The surface covered by this nanobody is a patch of glutaredoxin from Chloropicon, where a short strand lies beside helices that mix hydrophobic and acidic side chains. All structures and binding effects described here come from computation, with nothing measured in the laboratory.

Target sequence: MPPKVILYTSSVSFGASTRGHTSNMKHILDSKGVKYEEVDLATNRERADEMVKVSGGERKLPQLHVDEKSYGGWDSVQELEDCGELSKILQV

Starting nanobody: QVQLVESGGGLVQTGGSLRLSCAASGRTSSLRVAGWFRQAPGKEREFVSSIYFKLDLTFYANSVKGRFTISRDNAKNTVYLQMNSLKAEDTAVYYCAAGSSLSAVMRGRRGENYWGQGTQVTVSS

Co-folded model of the target and the binder:
């Protein structure tokens, strides 16, 4: 069964690094052929509570969730890719 | 400077259990990852398990999945390896490794990680 993948973003980002991290997250998911739901918290403000609940309080964006577990932002995802674990988590 | 000290090794019969500990001391604030490797006589050191501190994510070699559990106690700067259902092929010297890079720890690179001196685990039938 494919995993449930959600990428939490904001189209109204404060800071260039957040926009760069969001672009990197989208690129790596797209390059791996991962089907995901993008949740823009700028237009889906009510969805922030679910993100924070699953992550145990983490509010930083972008944030990747797979099967109701947070894998954090670009820094964490990059570490997972560098060690070859990201594709296993995404089941691709 | 970081020092890692393993303990908890010993002799156990097949099917038994052991819990290894790896205590870290010194300048531990830069550590992001810890893990376990093992080396049997005549074999190369192989990856067993690791834990990525930020998200408490755990990783296991296929040969130990379901039998071994890695965990961490932040307050004690200590990482544990609970080894259950032990088999003769688990006999080895077990080494603790720690560092700041998940890939470096998982690949077992000597120059990028801190290492303990090892603890012997012997599984007899």

Numbering runs sequentially along each chain and follows no antibody scheme. In the binder's CDR2 loop, L55 and L57 rest on target Y71 in the strand. On the target's helices, L57 also reaches L80, Y52 meets S76, and F59 covers L80 and E85. From CDR3, L102 lies against target E79 and C83 and makes a backbone hydrogen bond to E79. Binder S103 touches target D82 and C83, while binder M106 touches C83 and E85.

Each step makes replacements in the parent, the best design so far, and is compared with it.

## Step 1: L57->F

Problem: What happens when L57->F puts an aromatic ring in CDR2?

Solution: Predicted affinity falls, and the parent stays. Phenylalanine touches target Y71 and L80 just as leucine does, so the contacts do not explain the loss. The flat ring may simply fit this spot less well.

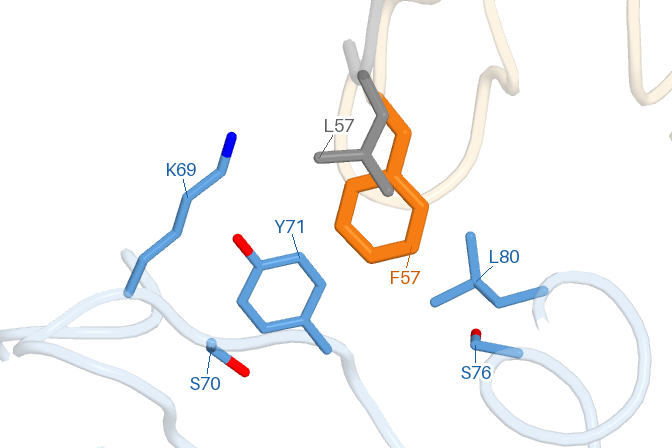
L57->F near target Y71 and L80, with the old side chain gray, the new one orange and target residues blue. The close-ups each come from a single predicted structure, whose polar contacts are dashed; the text counts only contacts that most of the models share.

## Step 2: F59->R/L102->K

Problem: F59->R/L102->K adds a positive charge to both CDR2 and CDR3. How does the design fare?

Solution: It ranks far lower and is discarded. In the parent, F59 covers target L80 and E85, and L102 covers E79 and C83; the variant cannot be placed reliably. Losing hydrophobic cover probably costs more than nearby acids repay, though the effects of the two replacements cannot be separated.

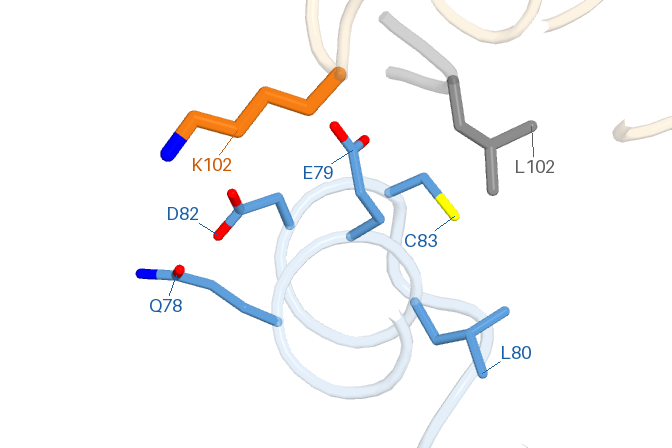
L102->K, with the variant laid onto the parent's pose, near target E79, L80 and C83.

## Step 3: T58->P/S101->A

Problem: What comes of T58->P/S101->A, which removes a hydroxyl from each of CDR2 and CDR3?

Solution: The pair is computed to be favorable and enters the parent. Position 58 has no lasting target contact before or after, position 101 still only grazes target E79, and binder L57 loses touch with target L80. These contacts do not account for the gain. Proline might stiffen its loop, but neither replacement can be credited alone.

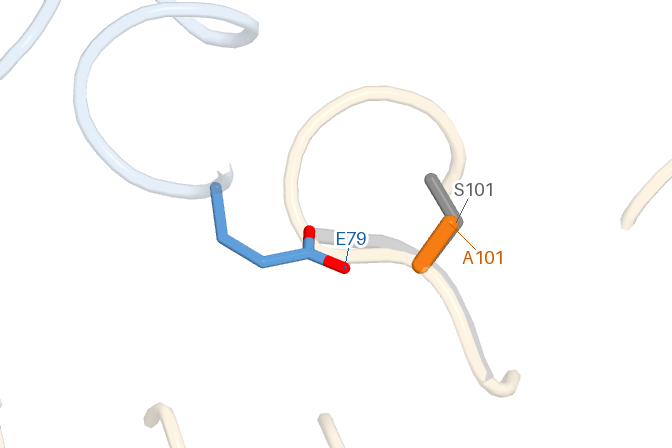
S101->A beside target E79.

## Step 4: S100->K

Problem: Does S100->K, a new positive charge in CDR3, make a difference?

Solution: Predicted affinity is about the same, so serine stays. Lysine, like serine, only brushes target E79 and forms no salt bridge. A charge near an acidic surface seems to add little unless it is positioned to pair with it.

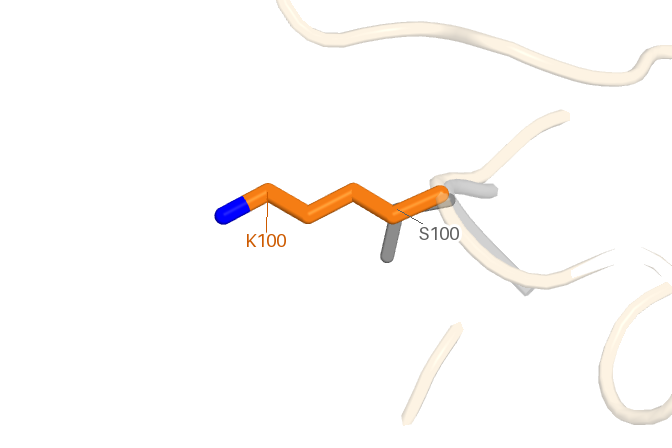
S100->K, with no target residue close enough to be drawn.

## Step 5: L55->I

Problem: L55->I exchanges a CDR2 leucine for its isomer. What follows?

Solution: The modelled interaction gets weaker, and leucine is retained. Both side chains lie against target Y71, leaving no clear cause in the contacts. Isoleucine branches closer to the backbone, which may make it harder to settle against the ring.

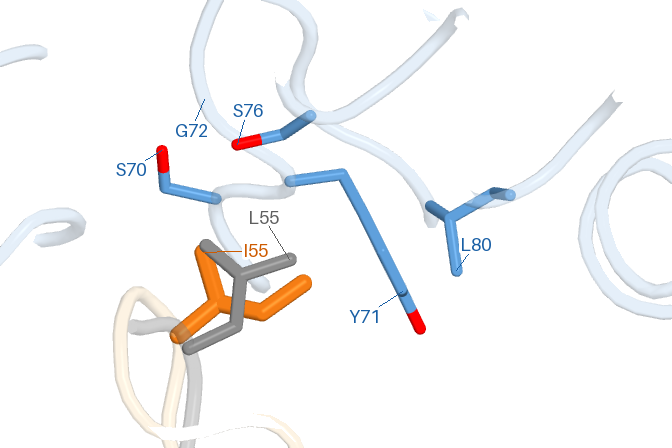
L55->I near target S70, Y71 and S76.

## Step 6: L102->F

Problem: How does L102->F, a larger hydrophobic residue in CDR3, affect the design?

Solution: It is predicted to impair binding severely and is dropped. Leucine sits against target E79 and C83, in this parent L80 too, with its backbone hydrogen-bonded to E79. With phenylalanine, no dependable binding arrangement emerges, suggesting that the space is too tight for a ring.

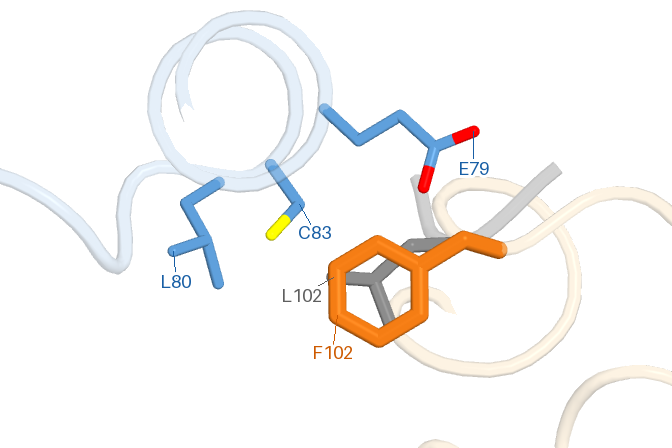
L102->F among target E79, L80 and C83.

## Step 7: S103->A

Problem: S103->A trims a hydroxyl from CDR3. What is the effect?

Solution: Predicted affinity rises, and this variant becomes the parent. Alanine keeps serine's contacts with target D82 and C83, while binder R107 loses a hydrogen bond to the D82 backbone. The contacts offer no direct explanation, but a methyl group may be easier to bury here than a hydroxyl without a partner on the target.

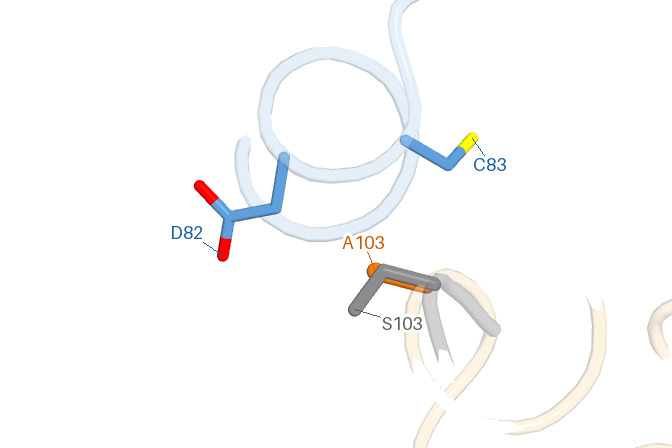
S103->A beside target D82 and C83.

## Step 8: Y52->M/L102->Q

Problem: Where does Y52->M/L102->Q rank, with a flexible chain in CDR2 and an amide in CDR3?

Solution: It ranks far lower than the parent, which stands. Y52 here touches target S76 and E79 and hydrogen-bonds to S76; methionine keeps only the E79 contact. Glutamine preserves the backbone bond to target E79 and the contacts with E79 and C83, but makes that spot more polar. Either change, or both, could be responsible.

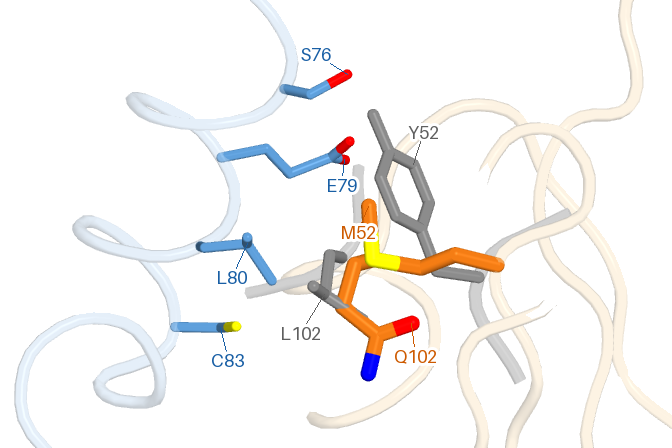
Y52->M/L102->Q near target S76, E79 and C83.

## Step 9: Y52->R/L55->V

Problem: What if Y52->R/L55->V adds a charge and shortens a side chain, both in CDR2?

Solution: The combination is computed to be strongly unfavorable and is set aside. The parent holds target S76 and E79 through Y52, and Y71 and S76 through L55, whereas the variant's placement is uncertain. Arginine lacks tyrosine's ring and valine lacks leucine's reach, so both may contribute.

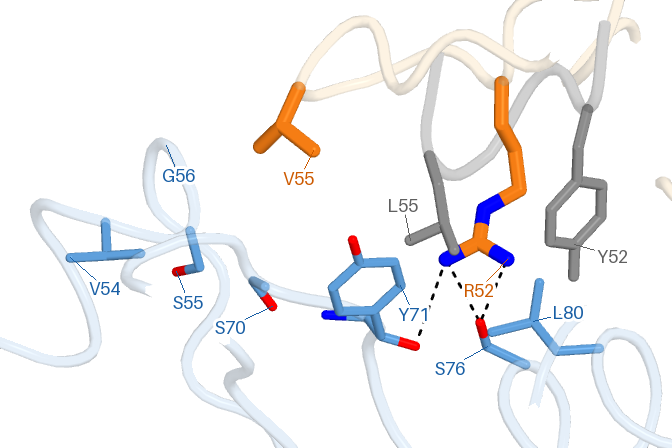
Y52->R/L55->V near target S70, Y71 and S76.

## Step 10: K54->H

Problem: K54->H replaces a CDR2 lysine with a mostly neutral ring. Does it matter?

Solution: Predicted affinity falls sharply, so lysine remains. Lysine only skims target S76, and histidine skims E58, G72 and S76. Binder L55 gains a contact with target S70, but Y52 loses its hydrogen bond to S76. A shifted loop or the lost positive charge may explain why so peripheral a residue matters.

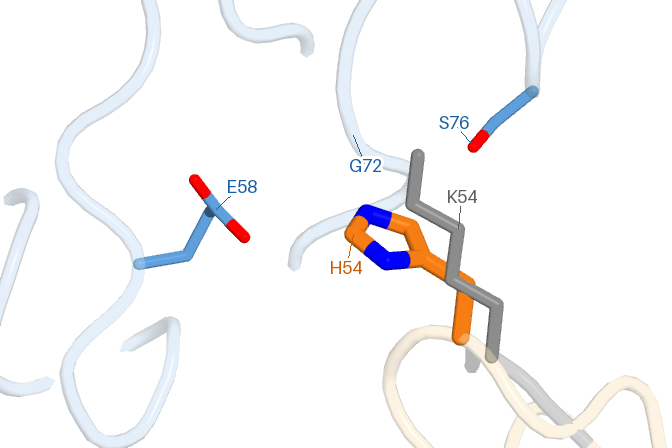
K54->H near target E58, G72 and S76.

## Step 11: L55->K

Problem: How does the interface respond to L55->K, an extra lysine in CDR2?

Solution: The modelled interaction gets much weaker, and the parent is unchanged. Leucine leans on target Y71 and S76, while the lysine variant has no trustworthy bound position. A charged group, which is costly to take out of water, probably suits this spot poorly.

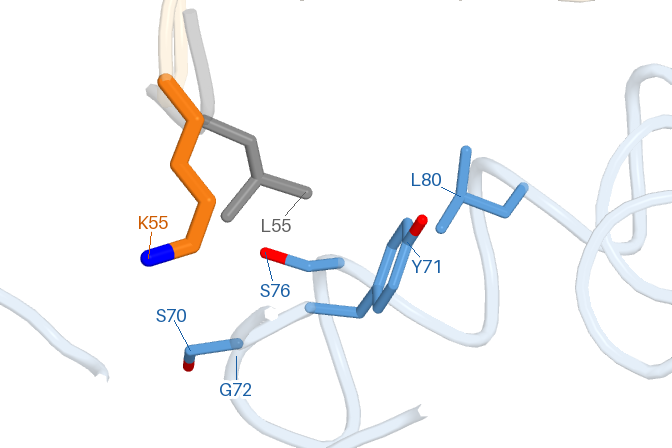
L55->K near target Y71, G72 and S76.

## Step 12: A101->R

Problem: What does A101->R do by placing a long, positive side chain in CDR3?

Solution: It is predicted to improve binding and is carried forward. Alanine hardly reaches target E79, but arginine lies along it and forms salt bridges with both E79 and D82. Unlike the lysine tried at neighboring position 100, this charge appears well placed to engage two acids about a helical turn apart.

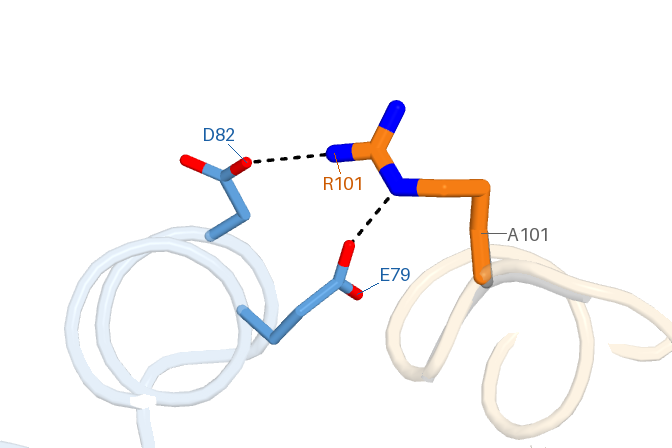
A101->R beside target E79 and D82.

## Step 13: R101->S

Problem: R101->S returns this CDR3 position to its starting residue. What is the result?

Solution: Predicted affinity falls steeply, and arginine stays. Serine makes only glancing contact with target E79, and the salt bridges to E79 and D82 disappear. A short, neutral side chain apparently cannot stand in for arginine, even though it is polar.

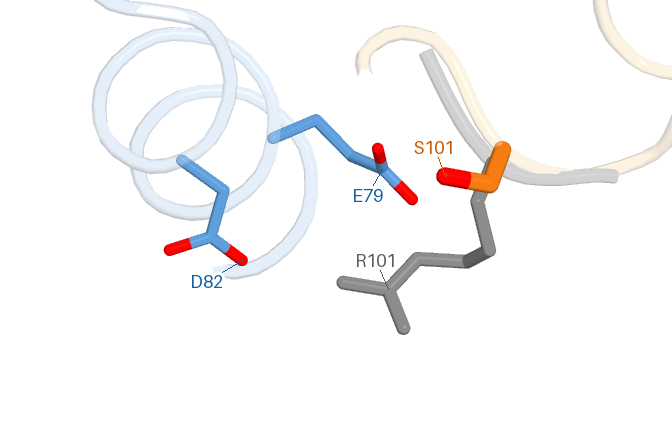
R101->S beside target E79 and D82.

## Step 14: R101->W

Problem: How does a bulky aromatic at the same position, R101->W, compare?

Solution: It is computed to be highly unfavorable and is not kept. Tryptophan still rests on target E79 but cannot form salt bridges, and binder Y52 loses its hydrogen bond to target S76. Together with the serine result, this suggests that position 101 needs charge as well as reach.

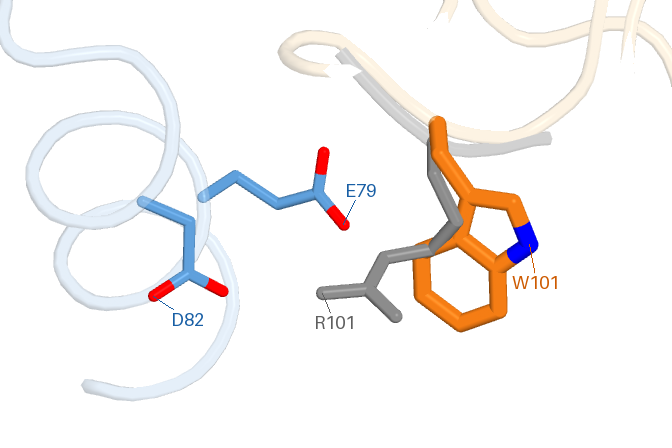
R101->W beside target E79 and D82.

## Step 15: R110->V

Problem: R110->V removes a positive charge farther along CDR3. What changes?

Solution: The design ranks about level with the parent, which is retained. Neither side chain stays in contact with the target. Elsewhere, binder L102 picks up target L80, M106 picks up E85, and R107 hydrogen-bonds to the D82 backbone. Added contacts therefore need not mean higher predicted affinity.

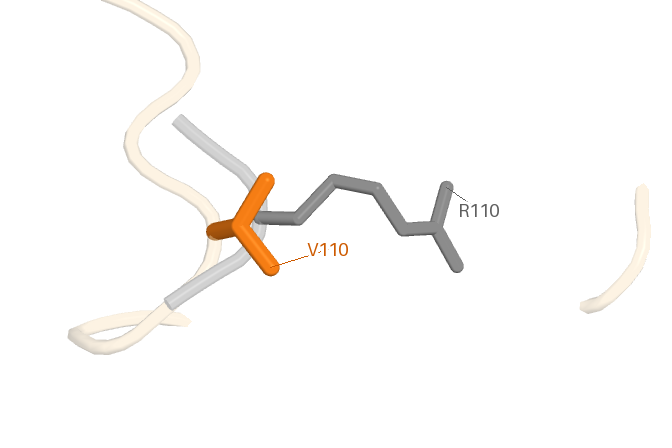
R110->V, with no target residue near enough to be drawn.

## Step 16: L57->R

Problem: What follows when L57->R makes a CDR2 side chain longer and charged?

Solution: The replacement is predicted to impair binding greatly, so leucine stays. Arginine keeps leucine's contact with target Y71, adds a hydrogen bond to it and reaches target I89. Meanwhile, binder Y52 loses its bond to target S76. That loss and the cost of a charge beside hydrophobic residues may outweigh the additions.

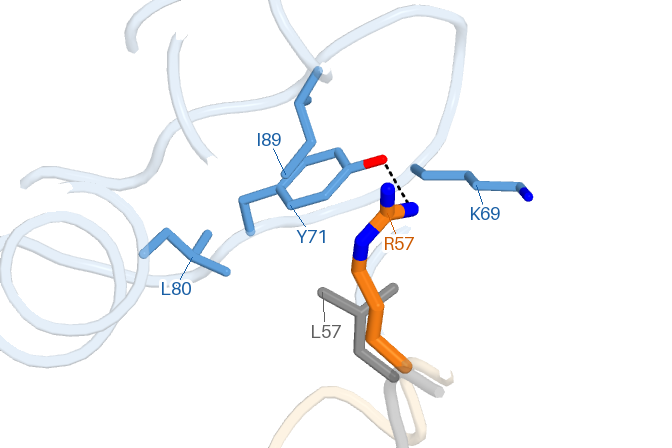
L57->R near target Y71, L80 and I89.

## Step 17: L57->I

Problem: L57->I keeps the size of this CDR2 residue and moves its branch point. How does it fare?

Solution: The modelled interaction gets far weaker, and the parent stands. Isoleucine touches target Y71 as leucine does, and binder L55 gains target S70, so the contacts leave the drop unexplained. Since phenylalanine and arginine also rank lower here, leucine's particular shape probably matters.

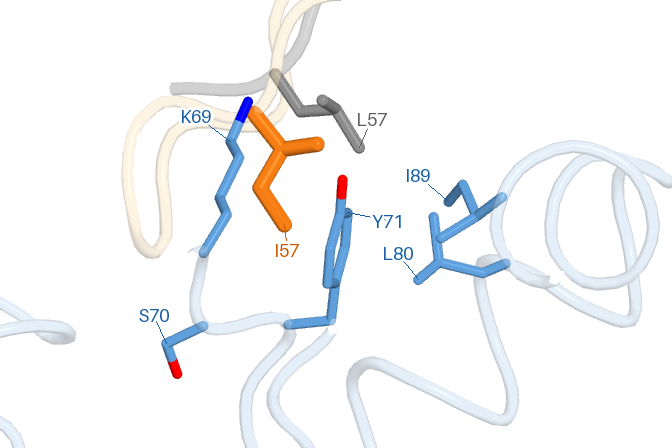
L57->I near target S70, Y71 and L80.

## The final design

The best design is the one from step 12. It carries T58->P/S101->R/S103->A relative to the start, ranks far higher than the start, and has a confidently predicted interface.

Final nanobody: QVQLVESGGGLVQTGGSLRLSCAASGRTSSLRVAGWFRQAPGKEREFVSSIYFKLDLPFYANSVKGRFTISRDNAKNTVYLQMNSLKAEDTAVYYCAAGSRLAAVMRGRRGENYWGQGTQVTVSS

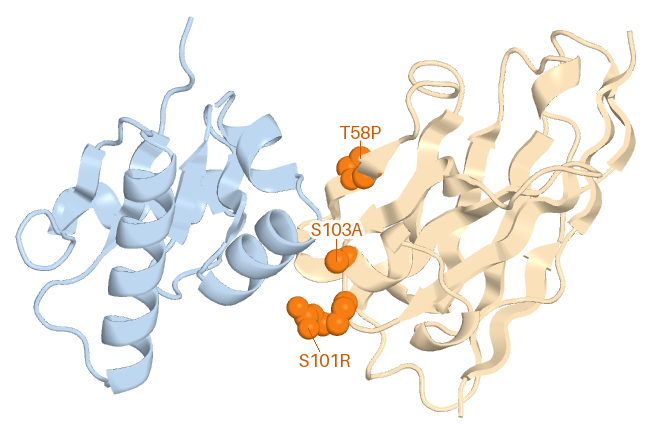
The whole final complex, with the target pale blue, the binder pale orange and side chains that differ from the start as orange spheres.

## What this target wants

On the target's helices, the predictions favor a long, positive side chain at binder position 101, where arginine pairs with target E79 and D82. Beside it, they favor leucine at 102, against E79 and C83, and alanine over serine at 103, against D82 and C83. Binder M106 on target C83 and F59 on L80 and E85 complete the hydrophobic cover, though neither is tested alone.

Toward the strand, the predictions favor leucines at binder positions 55 and 57, both against target Y71. Binder Y52 offers a ring and a hydrogen bond to target S76. It is replaced only in pairs, but several large predicted losses coincide with that bond breaking. Lysine is preferred to histidine at 54, and P58 is carried along without separate evidence of its value.

The changes to avoid, on these predictions, are isoleucine or positive charge at 55 and 57, phenylalanine at 57 or 102, and loss of the salt bridges at 101. Despite its acidity, this surface appears to reward added positive charge only where it reaches the carboxylates and leaves the hydrophobic contacts intact.